The binder covers an exposed strand edge and a neighbouring hydrophobic patch on an FeS-binding protein from Planctomycetota. It is a minibinder of 94 residues. All structures and binding effects here are computed, and only experiments could confirm them.

Target sequence: MSPRKFFCTFPQERISEPIISHTLGEKFGVVPNIRAASIDDAVALVAVEIEGDPEQIEKAVAYLVEKGVKVEEMAADGENPSA

Starting binder: SNFLKKYAPPGDPSKASIMDVLSMFSYAIKEYKREGLSEDELAEIIREIVDYYDVEMSEEYIEKFVKYVAEGKKPMLMIEPLKSGKYKIMAMPN

Modelled complex:
Amino acid sequence: MSPRKFFCTFPQERISEPIISHTLGEKFGVVPNIRAASIDDAVALVAVEIEGDPEQIEKAVAYLVEKGVKVEEMAADGENPSA
Amino acid sequence: SNFLKKYAPPGDPSKASIMDVLSMFSYAIKEYKREGLSEDELAEIIREIVDYYDVEMSEEYIEKFVKYVAEGKKPMLMIEPLKSGKYKIMAMPN
């Protein structure tokens, strides 16, 4: 199953919280892979690929949103499993 | 340094995540803008962060990152995990 790809926007004060670095793996059993970031003095826009069970990935995304992270999924062309 | 004392979280930096490094870069940009630092002063702060967290980021990419920030651009940092468990960071134009 292909990893799902997301852009996550972290407010500056939440960048260092152990959300991606620890909690996603521990709570949901998913594997986040951080590929790129665009950073300024207010936010970090982070490109992350999340591997795991599709239902757990959806729970992980909901958790990110609950923690104040803006999440935008990049659709694979014609193959986005959320459809 | 004064930057690391002000912004580095307590604890062992070898246990920090790449997100901690990104957070420190964000605060470095904030300090640069707030204090009116020179490009050379920002570059030194970035070097301190890179050394403190044992990240692989060449002088070429540090200088490019600083130049893009000084020009008001938002460069993309490409992040590559290494076999050693460390990270390599490269600065690319957006």

At the start, binder L77 and I79 in strand 1 form backbone hydrogen bonds with target A37 and R35. Binder helix 2 lies alongside, crossing target F10, I15, I34, V46 and I39 and reaching the polar Q12, D40 and D41. Substitutions always refer to the binder, and each variant is built on the running best and compared with it.

I29S makes binding far less likely, by the model. In helix 2, the isoleucine rests against target I39, D40 and D41, whereas serine only grazes D41. A small polar side chain probably cannot replace that nonpolar cover, and I29 stays.

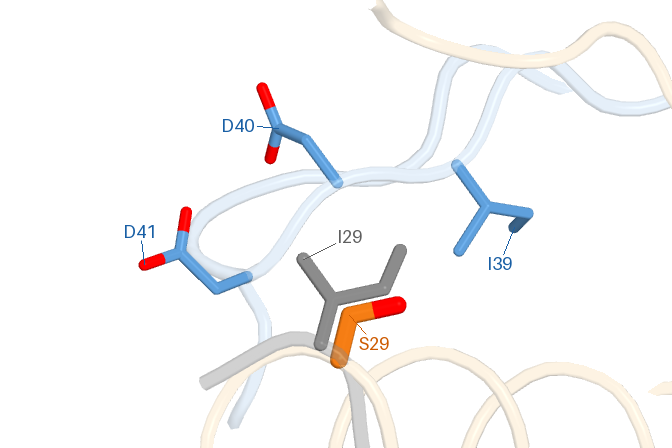
I29S beside target I39, D40 and D41, with the old side chain gray, the new one orange and target residues blue. These views use one predicted model apiece and draw its polar contacts as dashes; a bond that most other predictions lack is treated as absent in the text.

M78D/S84N leaves the predicted chance of binding about the same and is not kept. Binder M78 in strand 1 lies against target A36, while aspartate only brushes R35 and A36. Loop position 84 has no lasting target contact in either form. The methionine contact appears dispensable.

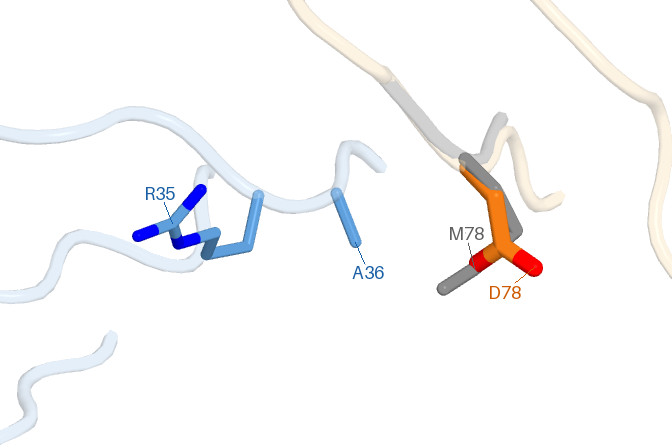
M78D near target R35 and A36.

With V50A, the modelled likelihood of binding is essentially unchanged. Neither side chain at this helix 3 position engages the target. Binder F25 picks up a contact with target I39, without evident benefit, and the starting design remains the running best.

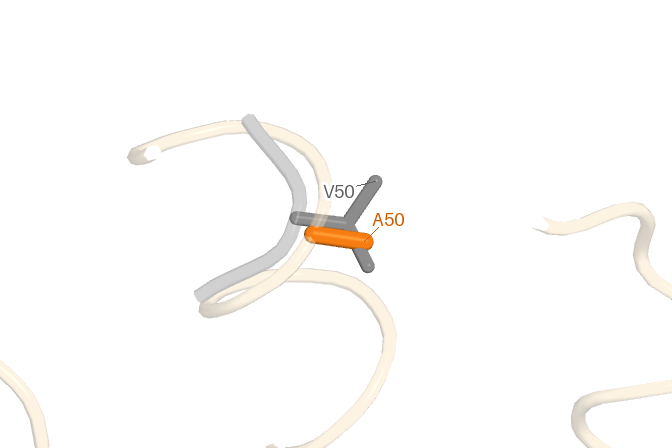
V50A, with no target residue near enough to draw.

M24A is more likely to bind, by the model, and becomes the running best. Position 24 is in helix 2, but neither residue holds a contact with the target, so contacts do not explain the gain. Alanine may suit the helix or its packing within the binder.

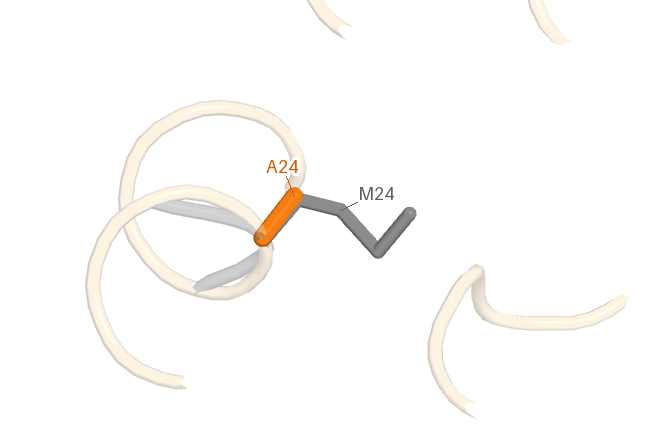
M24A, with no target residue within drawing range.

The model rates M19K/Y27I far less likely to bind. In helix 2, M19 nestles among target F10, I15, I34 and V46, and Y27 leans on Q12. The variant has no reliable placement on the target and is dropped. Burying a lysine charge in that hydrophobic patch is a plausible cause, though the loss of the tyrosine may contribute.

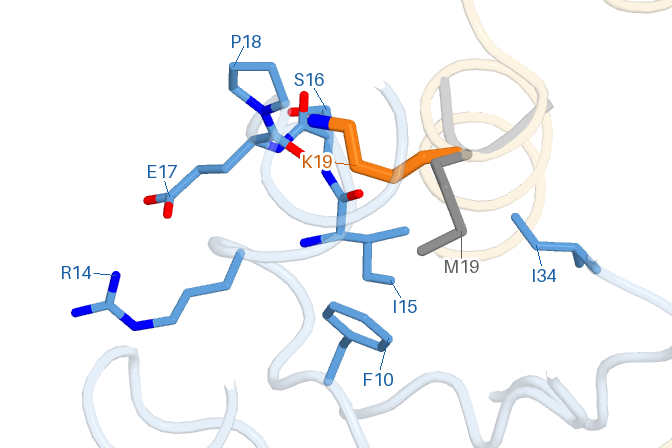
M19K laid onto the earlier design's pose, near target F10, I15, S16 and I34.

F25L/F65Q lowers the predicted likelihood of binding and is set aside. Both phenylalanines touch target I39 in the running best, from helices 2 and 4. Leucine keeps its contact but glutamine does not, and binder M78 also loses target A36. Thinner hydrophobic cover around I39 could account for the decline, although neither substitution is tested alone.

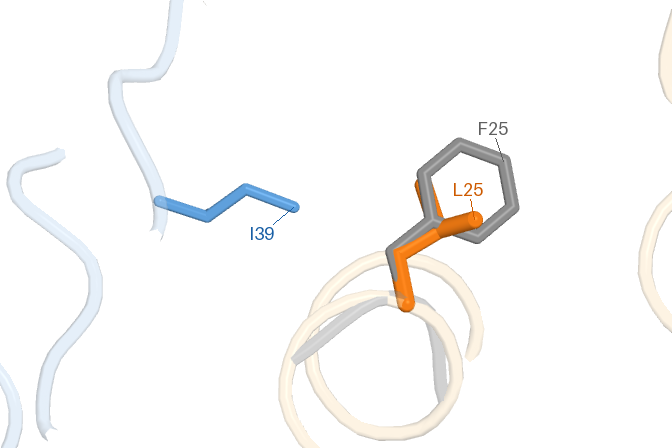
F25L next to target I39.

For V69I/P93A, binding is more likely by the model, and both substitutions are carried forward. In helix 4, V69 makes no regular target contact, while the longer isoleucine just reaches target I39. Position 93 in strand 2 stays out of contact. Binder M76 gains target A36 and A37, perhaps reflecting a closer fit between the strands, but the credit belongs to the pair.

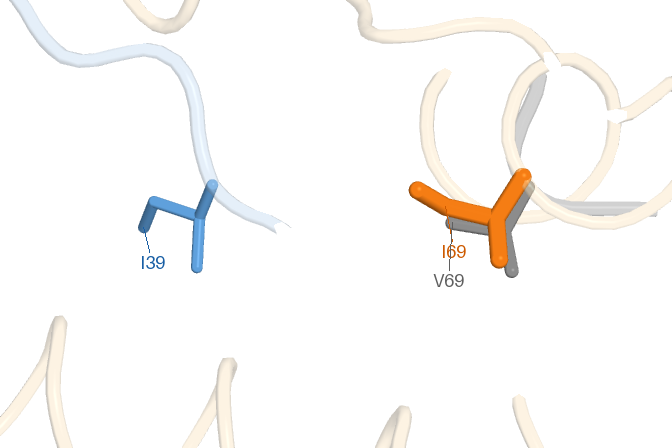
V69I next to target I39.

L22D/K33M is far less likely to bind in the prediction and is discarded. In helix 2, L22 sits against target A37 and I39, and K33 forms a salt bridge with D41. The model cannot settle on a bound arrangement for the variant. Either putting a carboxylate against nonpolar residues or removing the charge pair could be responsible.

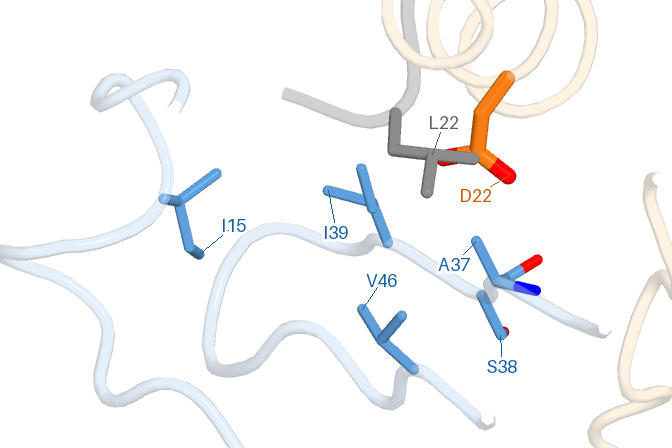
L22D among target I15, A37, S38, I39 and V46.

S23A/P75F raises the modelled chance of binding and is the new running best. Alanine in helix 2 keeps the serine's contacts with target I15 and S16. In strand 1, P75 only skims target A37, S38 and I39, whereas F75 lies against I39 and makes a backbone hydrogen bond to S38. Unlike proline, phenylalanine has a backbone NH to donate, which may help extend the strand pairing, though its share of the gain is not isolated. Binder F65 also gains contact with I39, while L22 loses it and the salt bridge from binder K74 to target D40 disappears.

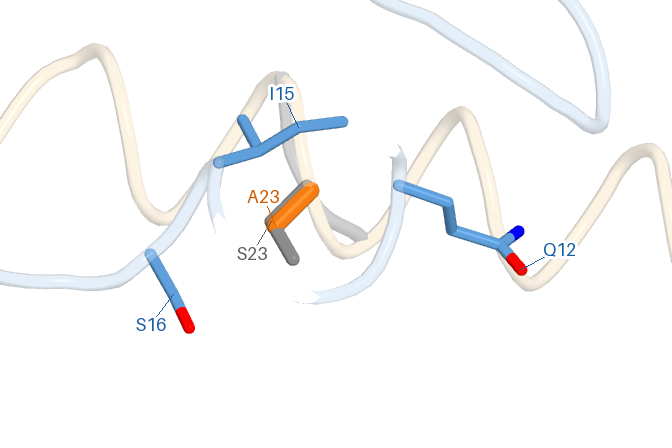
S23A beside target Q12, I15 and S16.

Binding becomes far less likely with L77F/I79L, by the model, so neither is kept. Both strand 1 positions retain their backbone hydrogen bonds. F77 still touches target I39, and L79 touches R35 as well as A36. Elsewhere, binder L22 regains I39, but F75 loses it and M78 loses A36. The new shapes may crowd their neighbours, although these modest shifts do not fully explain so large a drop.

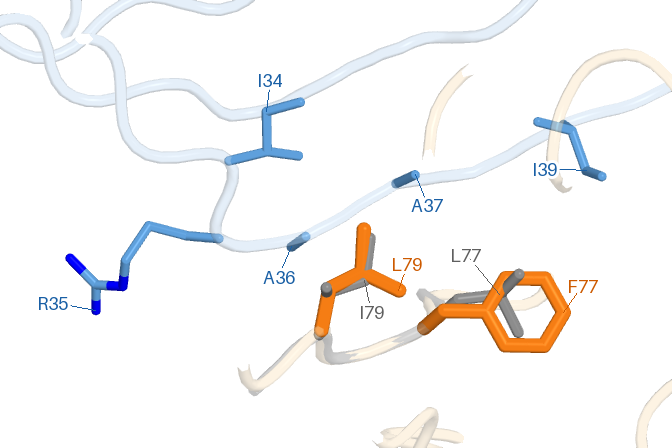
L77F/I79L along target I34, R35, A36, A37 and I39.

P81Q makes no real difference to the predicted chance of binding and is not adopted. The strand 1 proline has only a glancing contact with target R35, and glutamine has no consistent one. This position seems peripheral.

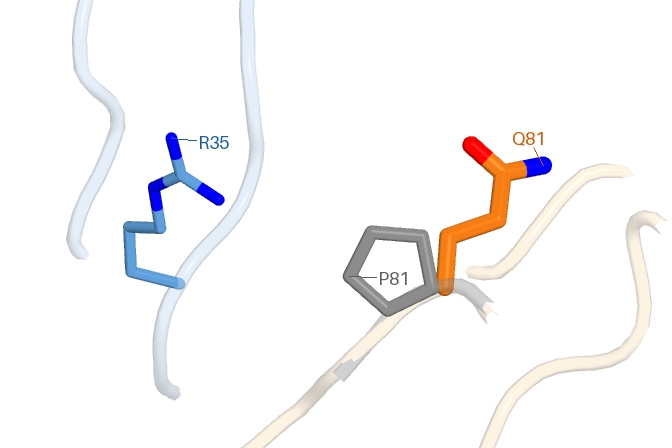
P81Q near target R35.

By the model, L22W/I79M is far less likely to bind. In the running best, L22 touches target A37, while I79 pairs with R35 and rests on A36. No dependable complex emerges for the variant, which is dropped. Tryptophan may be too bulky here, but methionine also replaces a β-branched residue well suited to a strand.

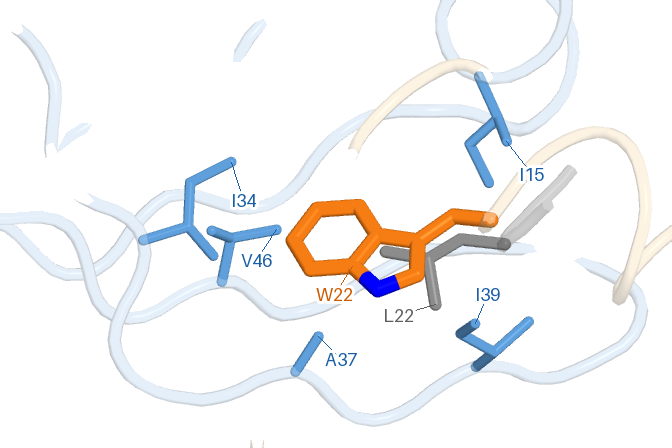
L22W among target I15, I34, A37, I39 and V46.

A23V sharply reduces the modelled likelihood of binding. Alanine touches target I15 and S16, and valine touches only I15. Binder S26 loses both hydrogen bonds to target Q12 and moves against D41 and A42, while M19 loses V46. A new salt bridge from binder K33 to target D40 does not compensate. Since serine and alanine both fit, the branched valine probably nudges helix 2 out of place, and A23 stays.

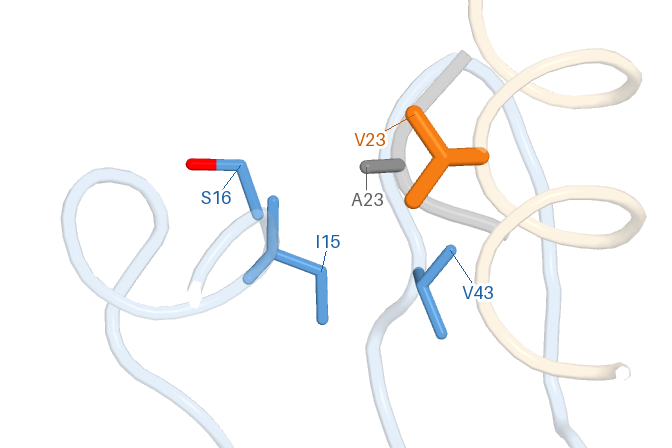
A23V near target I15, S16 and V43.

I29E/L77I comes out far less likely to bind in the model and is not carried forward. Binder I29 covers target I39, D40 and D41, and L77 pairs with A37 while touching I39. The variant's position on the target is uncertain. Glutamate would give up nonpolar cover, as serine does, and bring negative charge near two aspartates. The effect of isoleucine at 77 cannot be separated from this.

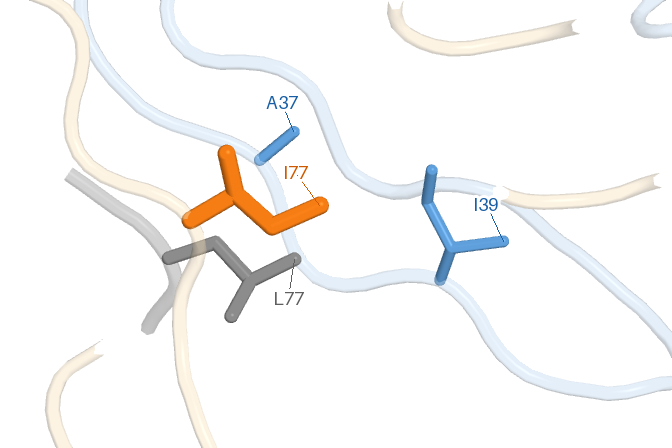
L77I beside target A37 and I39.

L22I is about as likely to bind as the running best, by the model. Leucine touches target A37, and isoleucine adds I15 and I39, while binder F65 loses I39. A hydrophobic side chain of the same size seems acceptable, but the added contacts bring no clear advantage, so L22 remains.

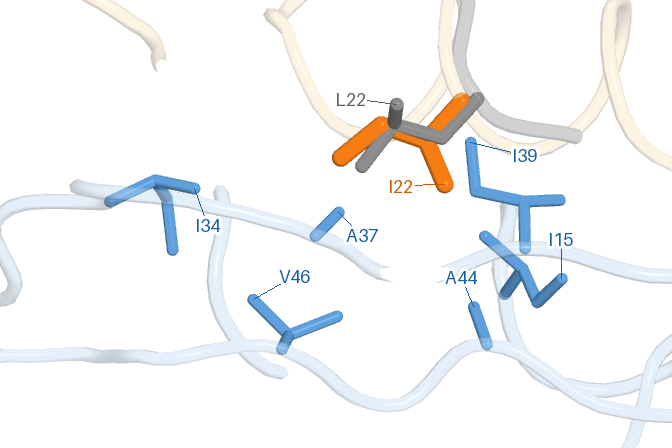
L22I among target I15, I34, A37, I39 and V46.

With L77E, predicted binding is far less likely, and the substitution is dropped. Leucine supplies both a backbone hydrogen bond to target A37 and a side-chain contact with I39, whereas the glutamate variant has no trustworthy bound structure. Glutamate could make the same backbone bond, so the likely problem is a charge where a hydrophobic side chain is needed.

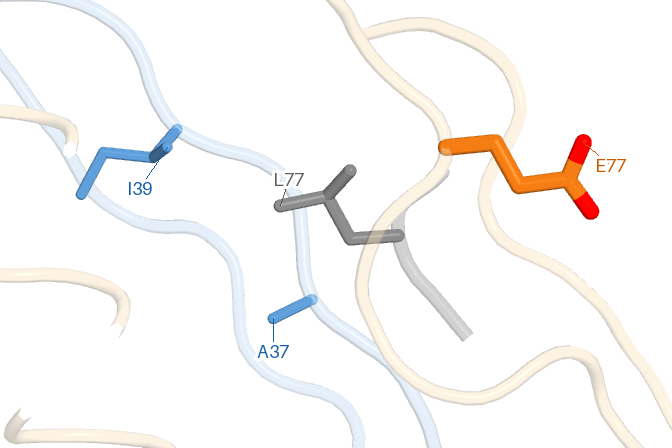
L77E beside target A37 and I39.

The best design overall combines S23A, M24A, V69I, P75F and P93A. By the model, it is far more likely to bind than the start, and its interface is predicted with confidence.

Final binder: SNFLKKYAPPGDPSKASIMDVLAAFSYAIKEYKREGLSEDELAEIIREIVDYYDVEMSEEYIEKFVKYIAEGKKFMLMIEPLKSGKYKIMAMAN

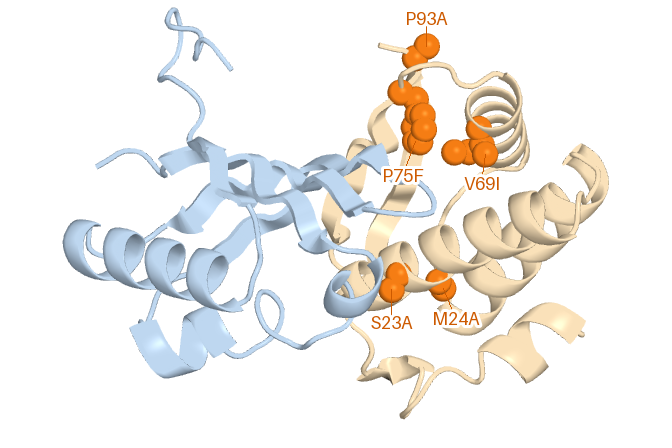
The final complex, with the target pale blue, the binder pale orange and side chains that differ from the start as orange spheres.

Against this target, the predictions favor a binder strand that pairs with target R35, A37 and S38 through binder I79, L77 and F75. They also favor hydrophobic cover around target I39, supplied by binder F25, I29, F65, F75 and L77, with the clearest single-substitution evidence at 29 and 77. In helix 2, the preferred design has methionine at 19 for the patch around target F10 and I34, leucine or isoleucine at 22, and a small residue at 23. It retains binder S26 bonded to target Q12 and K33 paired with D41, though neither is tested alone, and alanine is favored at the noncontacting position 24.

Binder positions 50, 78, 81 and 84 appear tolerant of the changes tried. The predictions argue against serine at 29, valine at 23 and glutamate at 77. With less certainty, because the substitutions come in pairs, they also discourage charge at 19, 22 or 29, a large ring at 22 or 77, a polar residue at 65, and replacing I79.